Student: The target is a bacterial isochorismatase, possibly just one domain of it, and the site spans several helices and their adjoining loops.

The target sequence is: MERTRLTPDRIRADVAEVLGVAPGDVADDVPVIDQGMDSIRLMTLVERWRAEGADIDLMDLAEQPTVARWLTLLAR

The starting antibody Fv is: VH: QVQLVQSGAEVKKPGSSVKVSCEASGVTLIAADFSWVRQAPGQGLEWMGGIIPVFGRTNYAQKFQGRVTITADGLTSTVYMELSRLRSEDTAVYFCARQGSVLNVPSYWLDIWGQGTMVTVSA VL: DIQMTQSPSSLSASVGDRVTITCRASQSVRNFLNWYQQKPGKAPSLLIFSASSLHSGVPSRFSGSGSGTDFTLTISSLQPEDFATYYCQQGSFNISTFGQGTKVEIK

Structure prediction before any mutation:
């Protein structure tokens, strides 16, 4: 089984999945809270992305609460 | 597992404020979201507002905007609701409740409730 | 504000009766409608979420239906423990509103 890398398209798809919307409906520059993000959905993303090797914590994402900022943070 | 235990009953004078606490156990506070709901004697349920602690985000019903403040303290795993400028019609049982949700559904429900806190406002 | 109106405000029924309670929203809430049961002196308990999904441990005699603005809670065969007050609630992520309640009493 081959693991998928965390690309911008994958990050948007994961966000769309937890929000219950199509990937094209995720707005990169809108606070995720205004798109339906909550604590359960955020923790699900953190756990998933950590399991795939991302070096992030919950507060890094919560303090920079847009997908655009998450893309920058996770590229590292 | 998840339990919500609220502070005890209070008697308040008109014009004062009340702050009700709701201690959560079995959950990390930043991983859970909460609502406050009240019920006047013999009346229905009235949603007051909610909090998403990890984002520090609150939302309030229009009726209570300017009078209600909901906060959370991660160190004590406690959510608070403060209602100011109390009137006799604020006499009610105040409940905290945990918001449940499922992935892929952009909505929530209240699946775990505290026992309620009676607040009586009388001269 | 989305207004939620329940009908009837109260009803009397006998054990074994089929009971239907309706909830109407002032504007579409899609299927983001929940139902709660409350007995005197107790906190409410969740019955149905997302219009028709049964909460864990809720008996199958309870069912929910509807979408948009018109929703129904049905109890197919009323039991003694079902005499309570029932509330609908719209549960979109920003703001929530409850209906005024429907009291189900023994006839």
């Amino acid at each position: 089984m081959e693991r998928t890398r965390l690309t911008p398209d994958r990050i948007r798809a994961d966000v769309a999945e937890v929000l219950g919307v199509a990937p094209g409906d995720v707005a990169d520059d809108v606070p995720v809270i205004d798109q339906g993000m909550d604590s359960i959905r955020l923790m699900t993303l953190v756990e998933r992305w950590r399991a795939e090797g991302a070096d992030i914590d919950l507060m890094d994402l919560a303090e920079q609460p847009t997908v655009a900022r998450w893309l920058t943070l996770l590229a590292r | 597992q998840v339990q919500l235990v609220q502070s005890g009953a209070e008697v308040k004078k008109p014009g004062s404020s009340v702050k009700v606490s709701c201690e959560a156990s079995g959950v990390t506070l930043i991983a859970a979201d909460f609502s406050w709901v009240r019920q006047a004697p013999g009346q229905g349920l009235e949603w007051m507002g909610g909090i998403i602690p990890v984002f520090g985000r609150t939302n309030y019903a229009q009726k209570f905007q300017g009078r209600v403040t909901i906060t959370a303290d991660g160190l004590t795993s406690t959510v608070y609701m403060e209602l100011s400028r109390l009137r006799s019609e604020d006499t009610a049982v105040y409940f905290c409740a945990r918001q449940g949700s499922v992935l892929n559904v952009p909505s929530y429900w209240l699946d775990i409730w505290g026992q309620g806190t009676m607040v009586t406002v009388s001269a | 504000d989305i207004q939620m109106t329940q009908s009837p405000s109260s009803l009397s029924a006998s054990v074994g009766d089929r009971v239907t309670i309706t909830c109407r929203a002032s504007q579409s809430v899609r299927n983001f409608l929940n139902w709660y049961q409350q007995k005197p002196g107790k906190a409410p308990s969740l019955l149905i979420f997302s219009a028709s999904s049964l909460h864990s441990g809720v008996p199958s005699r309870f069912s929910g239906s509807g979408s948009g603005t018109d929703f129904t809670l049905t109890i197919s065969s009323l039991q003694p423990e079902d005499f309570a007050t029932y509330y609908c609630q719209q549960g979109s992520f920003n703001i929530s509103t409850f209906g005024q309640g429907t009291k189900v009493e023994i006839k």

How should I read the comparisons?

Tutor: Every structure and outcome here is computed, and none is measured. Numbering runs sequentially along each chain. HC and LC mark the binder's heavy and light chains; residues without a prefix belong to the target.

Student: The first candidate is HC D33F + HC L103I + HC V105I + LC F93Y. In order, the original residues contact S39; V18, R41 and T44; R41; and D34 and G36. Which binds more strongly, candidate or start?

Tutor: The start is predicted to, by far. The candidate has no reliable placement on the target, so I cannot single out a cause.

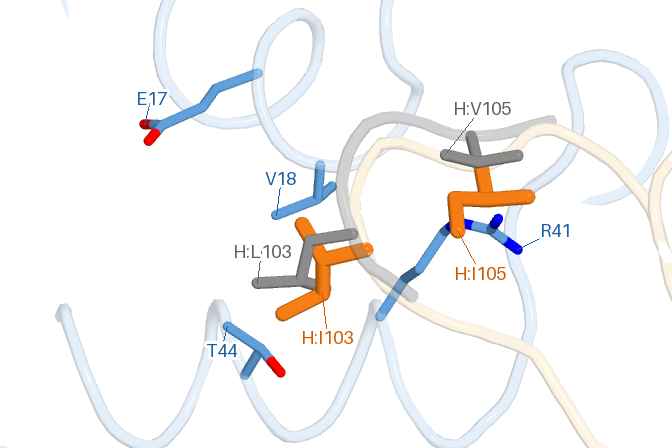
HC L103I + HC V105I near V18, R41 and T44, with old side chains gray, new ones orange and target residues blue. Here and below, any dashes link polar atoms that lie close in one sampled model; the text goes by what most predictions agree on, which may be fewer bonds.

Student: HC A31 grazes S39, I40 and M43, while HC Y108 has no steady partner. Does HC A31K + HC Y108R bind better?

Tutor: Yes, it is predicted to, and becomes the current lead. The lysine rests against M43, and the arginine forms a salt bridge with D38, despite the nearby positive R41. These gains plausibly outweigh a lost backbone hydrogen bond between HC N104 and V18, though neither mutation can take sole credit.

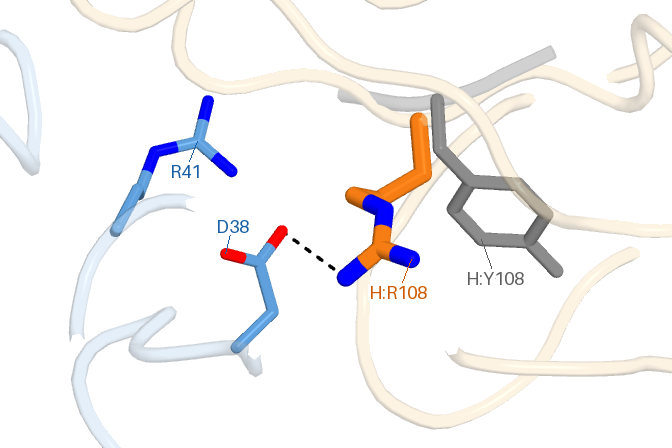
HC Y108R beside D38 and R41.

Student: Does HC D33Q + HC F55V + HC S107Y + LC F93L compromise recognition? HC F55 lies against V32, I33, M37, L42, A62 and P65, and HC S107 brushes R41.

Tutor: Yes, severely in the prediction, and no dependable complex emerges. Shrinking the ring on that hydrophobic patch may contribute.

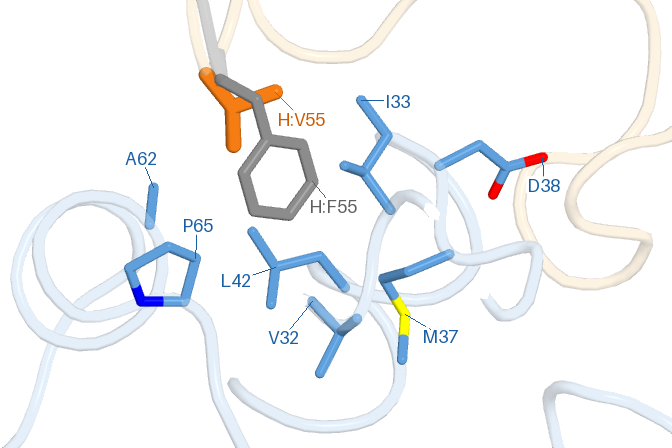
HC F55V overlaid on the lead's pose, among I33, M37, L42 and A62.

Student: HC I52 touches I33, beside that patch. How does HC I52M + HC F55W rank against the current lead?

Tutor: The lead is predicted to bind more strongly. Both new residues reach D38 and tryptophan still covers the patch, but HC V54 loses L42, suggesting crowding.

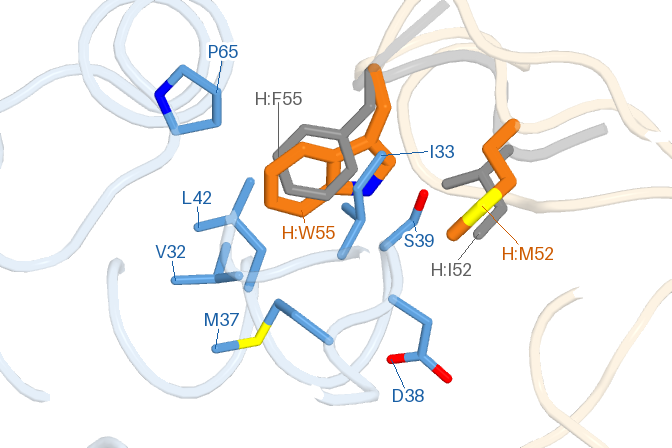
HC I52M + HC F55W with I33, M37, D38 and L42.

Student: HC R108 pairs with D38, and LC F93 lies on D34 and G36. Does HC R108T + LC F93G improve binding?

Tutor: No, predicted binding is worse. Threonine scarcely reaches D38 and glycine makes no lasting contact; either loss could matter.

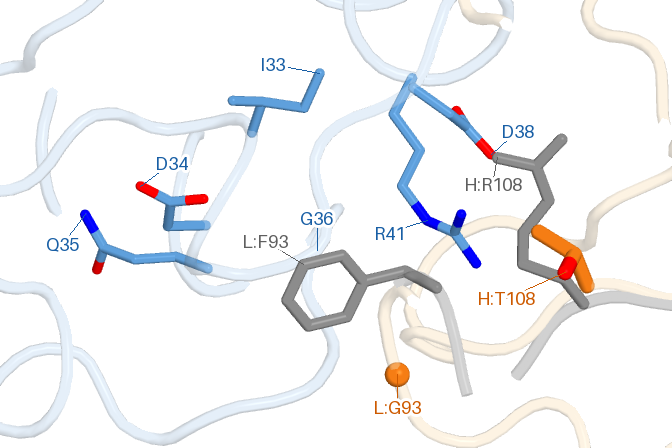
HC R108T + LC F93G near D34, G36 and D38.

Student: Does HC F55L alone, replacing the ring on the hydrophobic patch, harm recognition?

Tutor: Yes, modelled recognition suffers. Leucine keeps only L42 and A62, and D34 trades its salt bridge with HC R57 for a hydrogen bond with LC N94. The broad, flat ring probably fills this surface more completely.

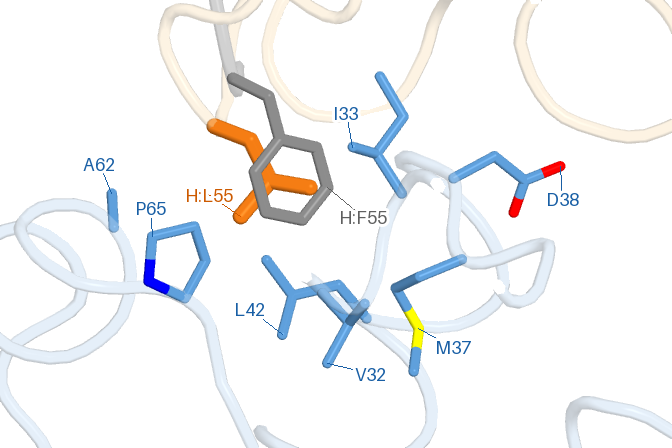
HC F55L among V32, I33, M37, L42, A62 and P65.

Student: HC V54 touches S39, L42 and L58, and HC S101 hydrogen-bonds to D38. Where does HC I52S + HC V54M + HC F55Y + HC S101M rank?

Tutor: Far below the lead in predicted binding, with no trustworthy pose. Changing so much of CDR-H2 together may spoil its fit.

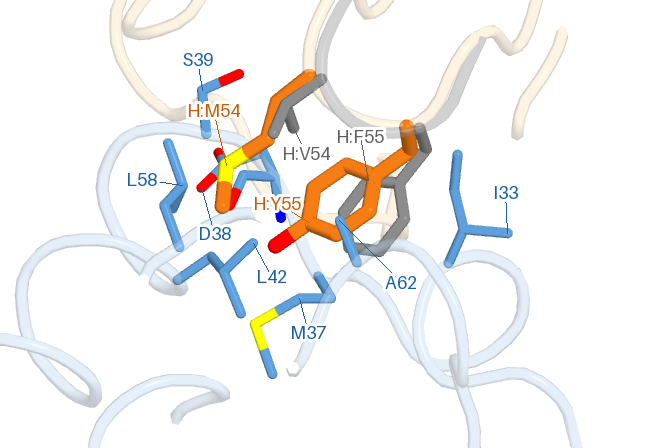
HC V54M + HC F55Y overlaid on the lead's pose, near M37, L42 and L58.

Student: HC D33 hydrogen-bonds to the side chain and backbone of S39, but sits near the similarly charged D38. Does HC D33N bind better?

Tutor: No, it is predicted to bind worse. Asparagine keeps the S39 bonds and adds one to D38, while LC R30 bonds to the G20 backbone. The contacts do not explain the decline.

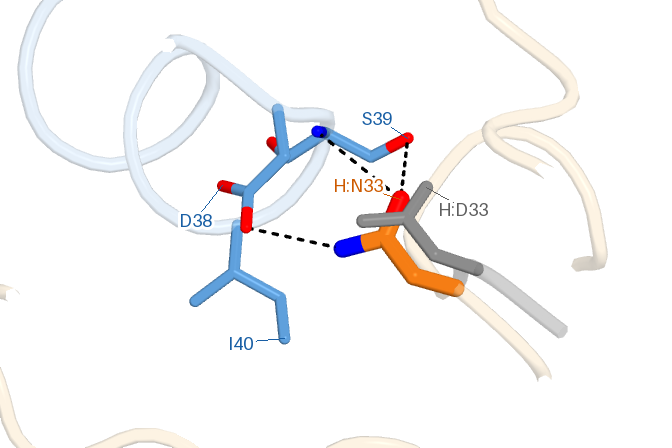
HC D33N beside D38, S39 and I40.

Student: Does HC K31D + HC V54I + HC P106T + LC F93N compromise recognition? HC K31 rests on M43, and HC P106 skims L19, G20 and R41.

Tutor: Yes, predicted binding falls sharply. Aspartate keeps M43, isoleucine adds M59 and A62, and threonine's backbone bonds to R41. However, LC N93 loses hold and HC I30 leaves L58. Those losses, or the charge reversal, may outweigh the gains.

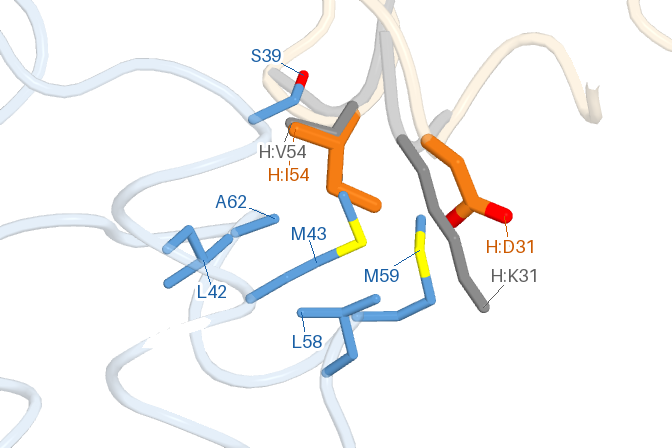
HC K31D + HC V54I near M43, L58, M59 and A62.

Student: HC S101W replaces the serine bonded to D38. Which is stronger, candidate or lead?

Tutor: The lead, by prediction. Tryptophan leans on I40 and R41, but the D38 bond goes and HC L103 loses T44. Its bulk may displace the loop.

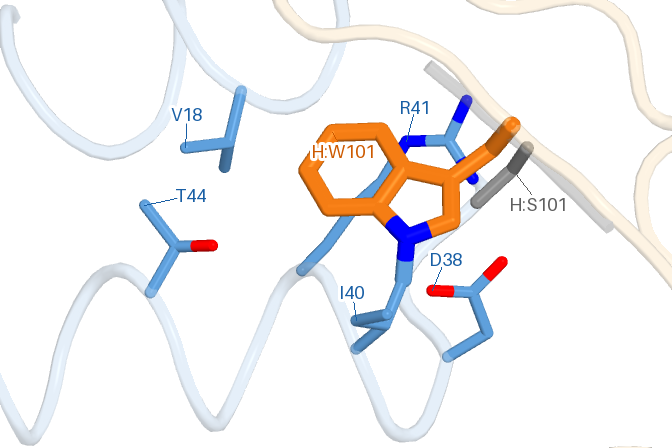
HC S101W with D38, I40, R41 and T44.

Student: HC R57 touches I33 and forms a salt bridge with D34, which LC F93 also contacts. Does HC R57L + LC F93M bind better?

Tutor: No, it is predicted to be far worse. Leucine keeps only I33, methionine has no stable contact, and HC R108 loses its bridge to D38. LC N94 gains a hydrogen bond to D34, probably a poor substitute for those charge pairs.

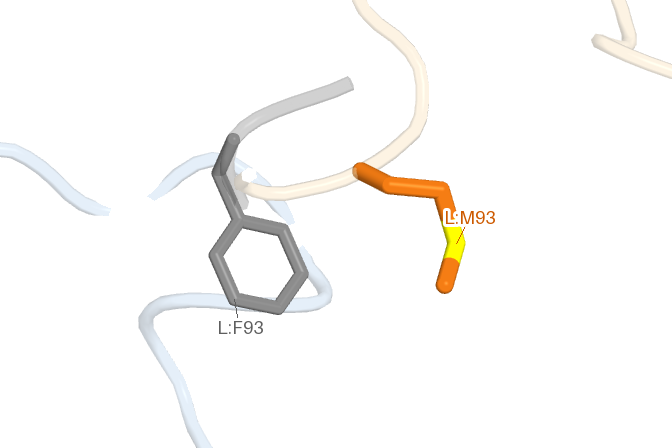
LC F93M, with the earlier binder overlaid on the candidate's pose.

Student: Does HC D33H + HC S101R + HC L103Y + LC F93S impair recognition? The old residues' partners include S39, D38, V18 and G36, respectively.

Tutor: Yes, the predicted loss is large, and the placement is uncertain. The larger HC side chains may not fit.

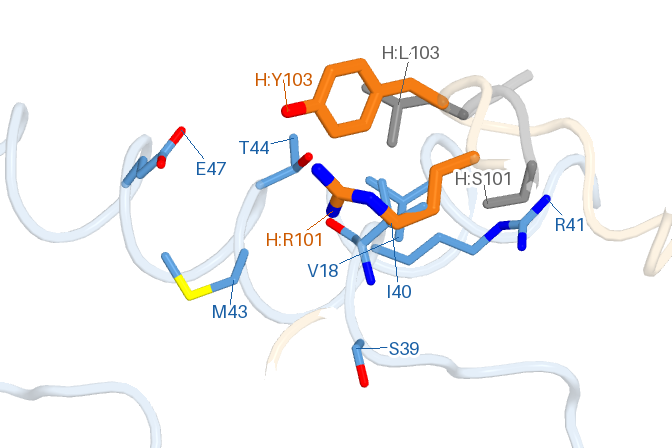
HC S101R + HC L103Y overlaid on the lead's pose, near V18, I40, R41 and T44.

Student: HC L103 sits against V18, R41 and T44. How does HC L103V rank?

Tutor: It is predicted to bind more strongly and becomes the current lead. Valine keeps V18 and T44, and the HC K31 backbone gains a hydrogen bond to S39. A shorter hydrophobic side chain may let the binder seat better.

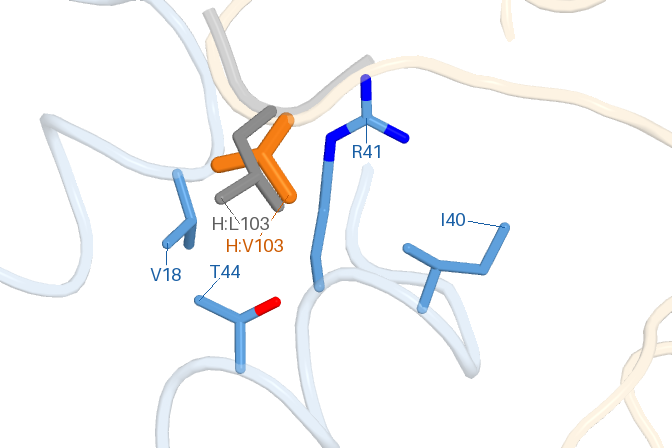
HC L103V among V18, I40, R41 and T44.

Student: Now HC S101 bonds to D38 and R41, HC N104 touches E17, the HC V105 backbone bonds to R41, and HC P106 brushes L19 and R41. Does HC S101G + HC N104G + HC V105D + HC P106D bind better?

Tutor: Yes, predicted binding improves, making this the current lead. HC G104 bonds to V18 backbone to backbone, HC V103 gains I40, and the backbones of HC D105 and HC S107 bond to R41. HC G101 and HC D106 make only glancing contact. Glycine's flexibility and negative charge near R41 may help, but their effects cannot be separated.

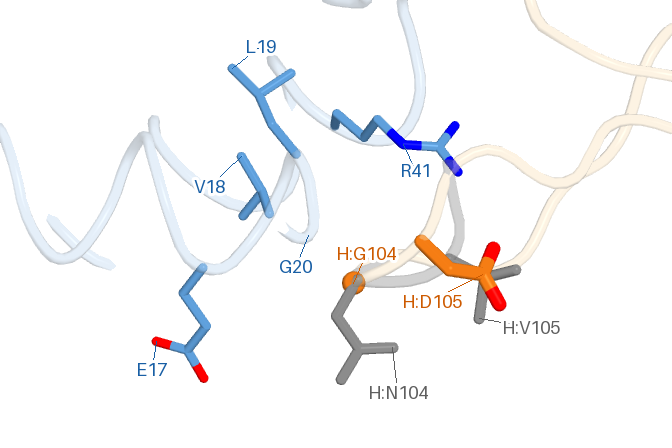
HC N104G + HC V105D near E17, V18 and R41.

Student: Does HC V54K + HC R57H + HC S107M + LC F93Y compromise recognition? Current partners there include L42, D34, R41 and G36, respectively.

Tutor: Yes, greatly in the prediction, with no convincing pose. Placing lysine on a hydrophobic surface and removing the arginine facing D34 are both plausible costs.

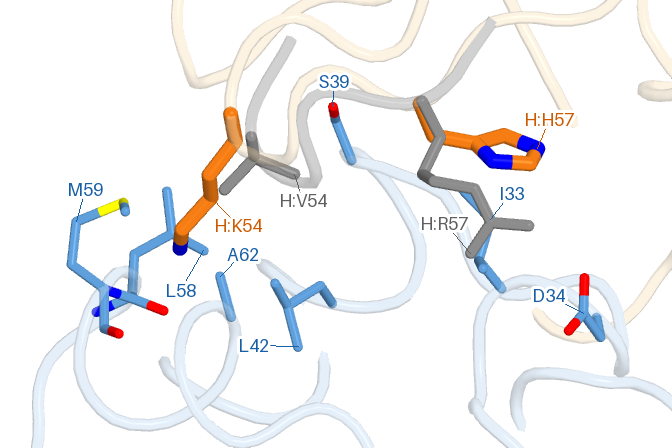
HC V54K + HC R57H overlaid on the lead's pose, near D34, L42 and L58.

Student: HC I30 touches L58 and M59. How does HC I30N + HC F55Y + HC D105N + LC F93I compare with the lead?

Tutor: The lead is expected to bind more strongly. HC N105 keeps the R41 bond and LC I93 adds D38, but HC N30 hardly touches the target and HC V103 loses I40. Tyrosine bonds to the M37 backbone yet loses L42 and P65. Reduced hydrophobic packing is a likely cost.

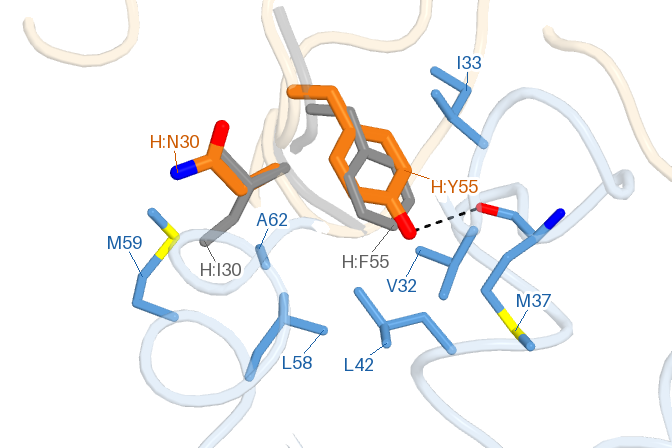
HC I30N + HC F55Y with M37, L42, L58 and M59.

Student: HC I52 now contacts I33 and D38. Does HC I52V bind better?

Tutor: No, predicted binding is about the same, so the lead stays. Valine keeps only I33, suggesting that this D38 contact adds little.

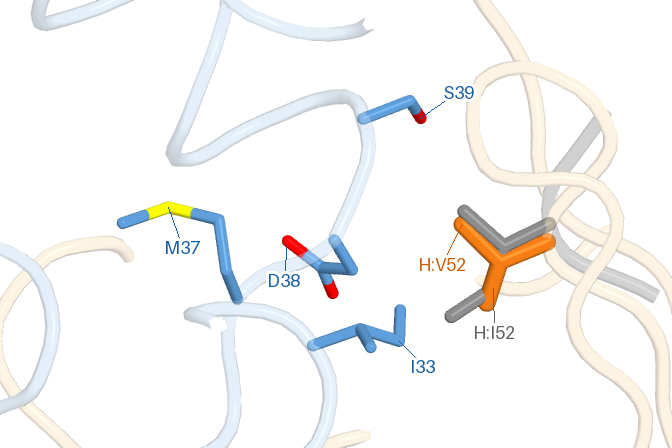
HC I52V beside I33 and D38.

Student: Which design is best overall?

Tutor: The one carrying HC A31K + HC S101G + HC L103V + HC N104G + HC V105D + HC P106D + HC Y108R. It is predicted to bind far better than the start, with a confidently modelled interface.

Its sequence is: VH: QVQLVQSGAEVKKPGSSVKVSCEASGVTLIKADFSWVRQAPGQGLEWMGGIIPVFGRTNYAQKFQGRVTITADGLTSTVYMELSRLRSEDTAVYFCARQGGVVGDDSRWLDIWGQGTMVTVSA VL: DIQMTQSPSSLSASVGDRVTITCRASQSVRNFLNWYQQKPGKAPSLLIFSASSLHSGVPSRFSGSGSGTDFTLTISSLQPEDFATYYCQQGSFNISTFGQGTKVEIK

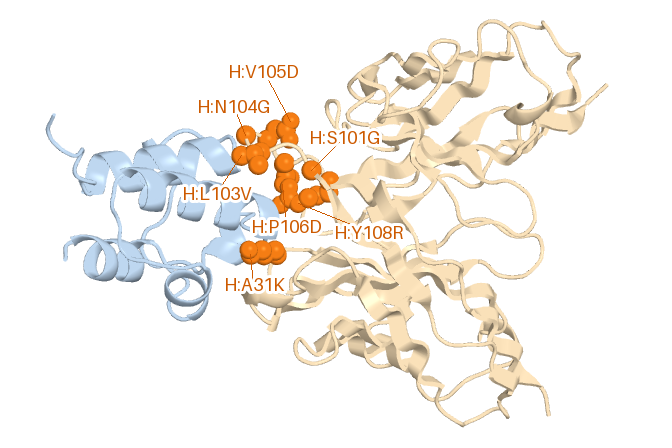
The final complex, with the target pale blue, the binder pale orange and side chains that differ from the start as orange spheres.

Student: What does this target want from a binder?

Tutor: The predictions favor phenylalanine at HC 55 on the patch around I33, M37 and L42, flanked by aliphatic side chains at HC 30, 52 and 54. They favor aspartate at HC 33 facing S39, and arginines at HC 57 and 108 pairing with D34 and D38. In CDR-H3, they favor a compact valine at HC 103 within a glycine-containing, acidic loop whose backbone bonds to V18 and R41.

Single mutations best support HC D33, HC F55 and HC V103; the case for HC K31 on M43, LC F93 on G36 and the arginines rests on combined changes. The predictions argue against bulk at HC 101, giving up the salt bridges, or reducing coverage of the hydrophobic patch.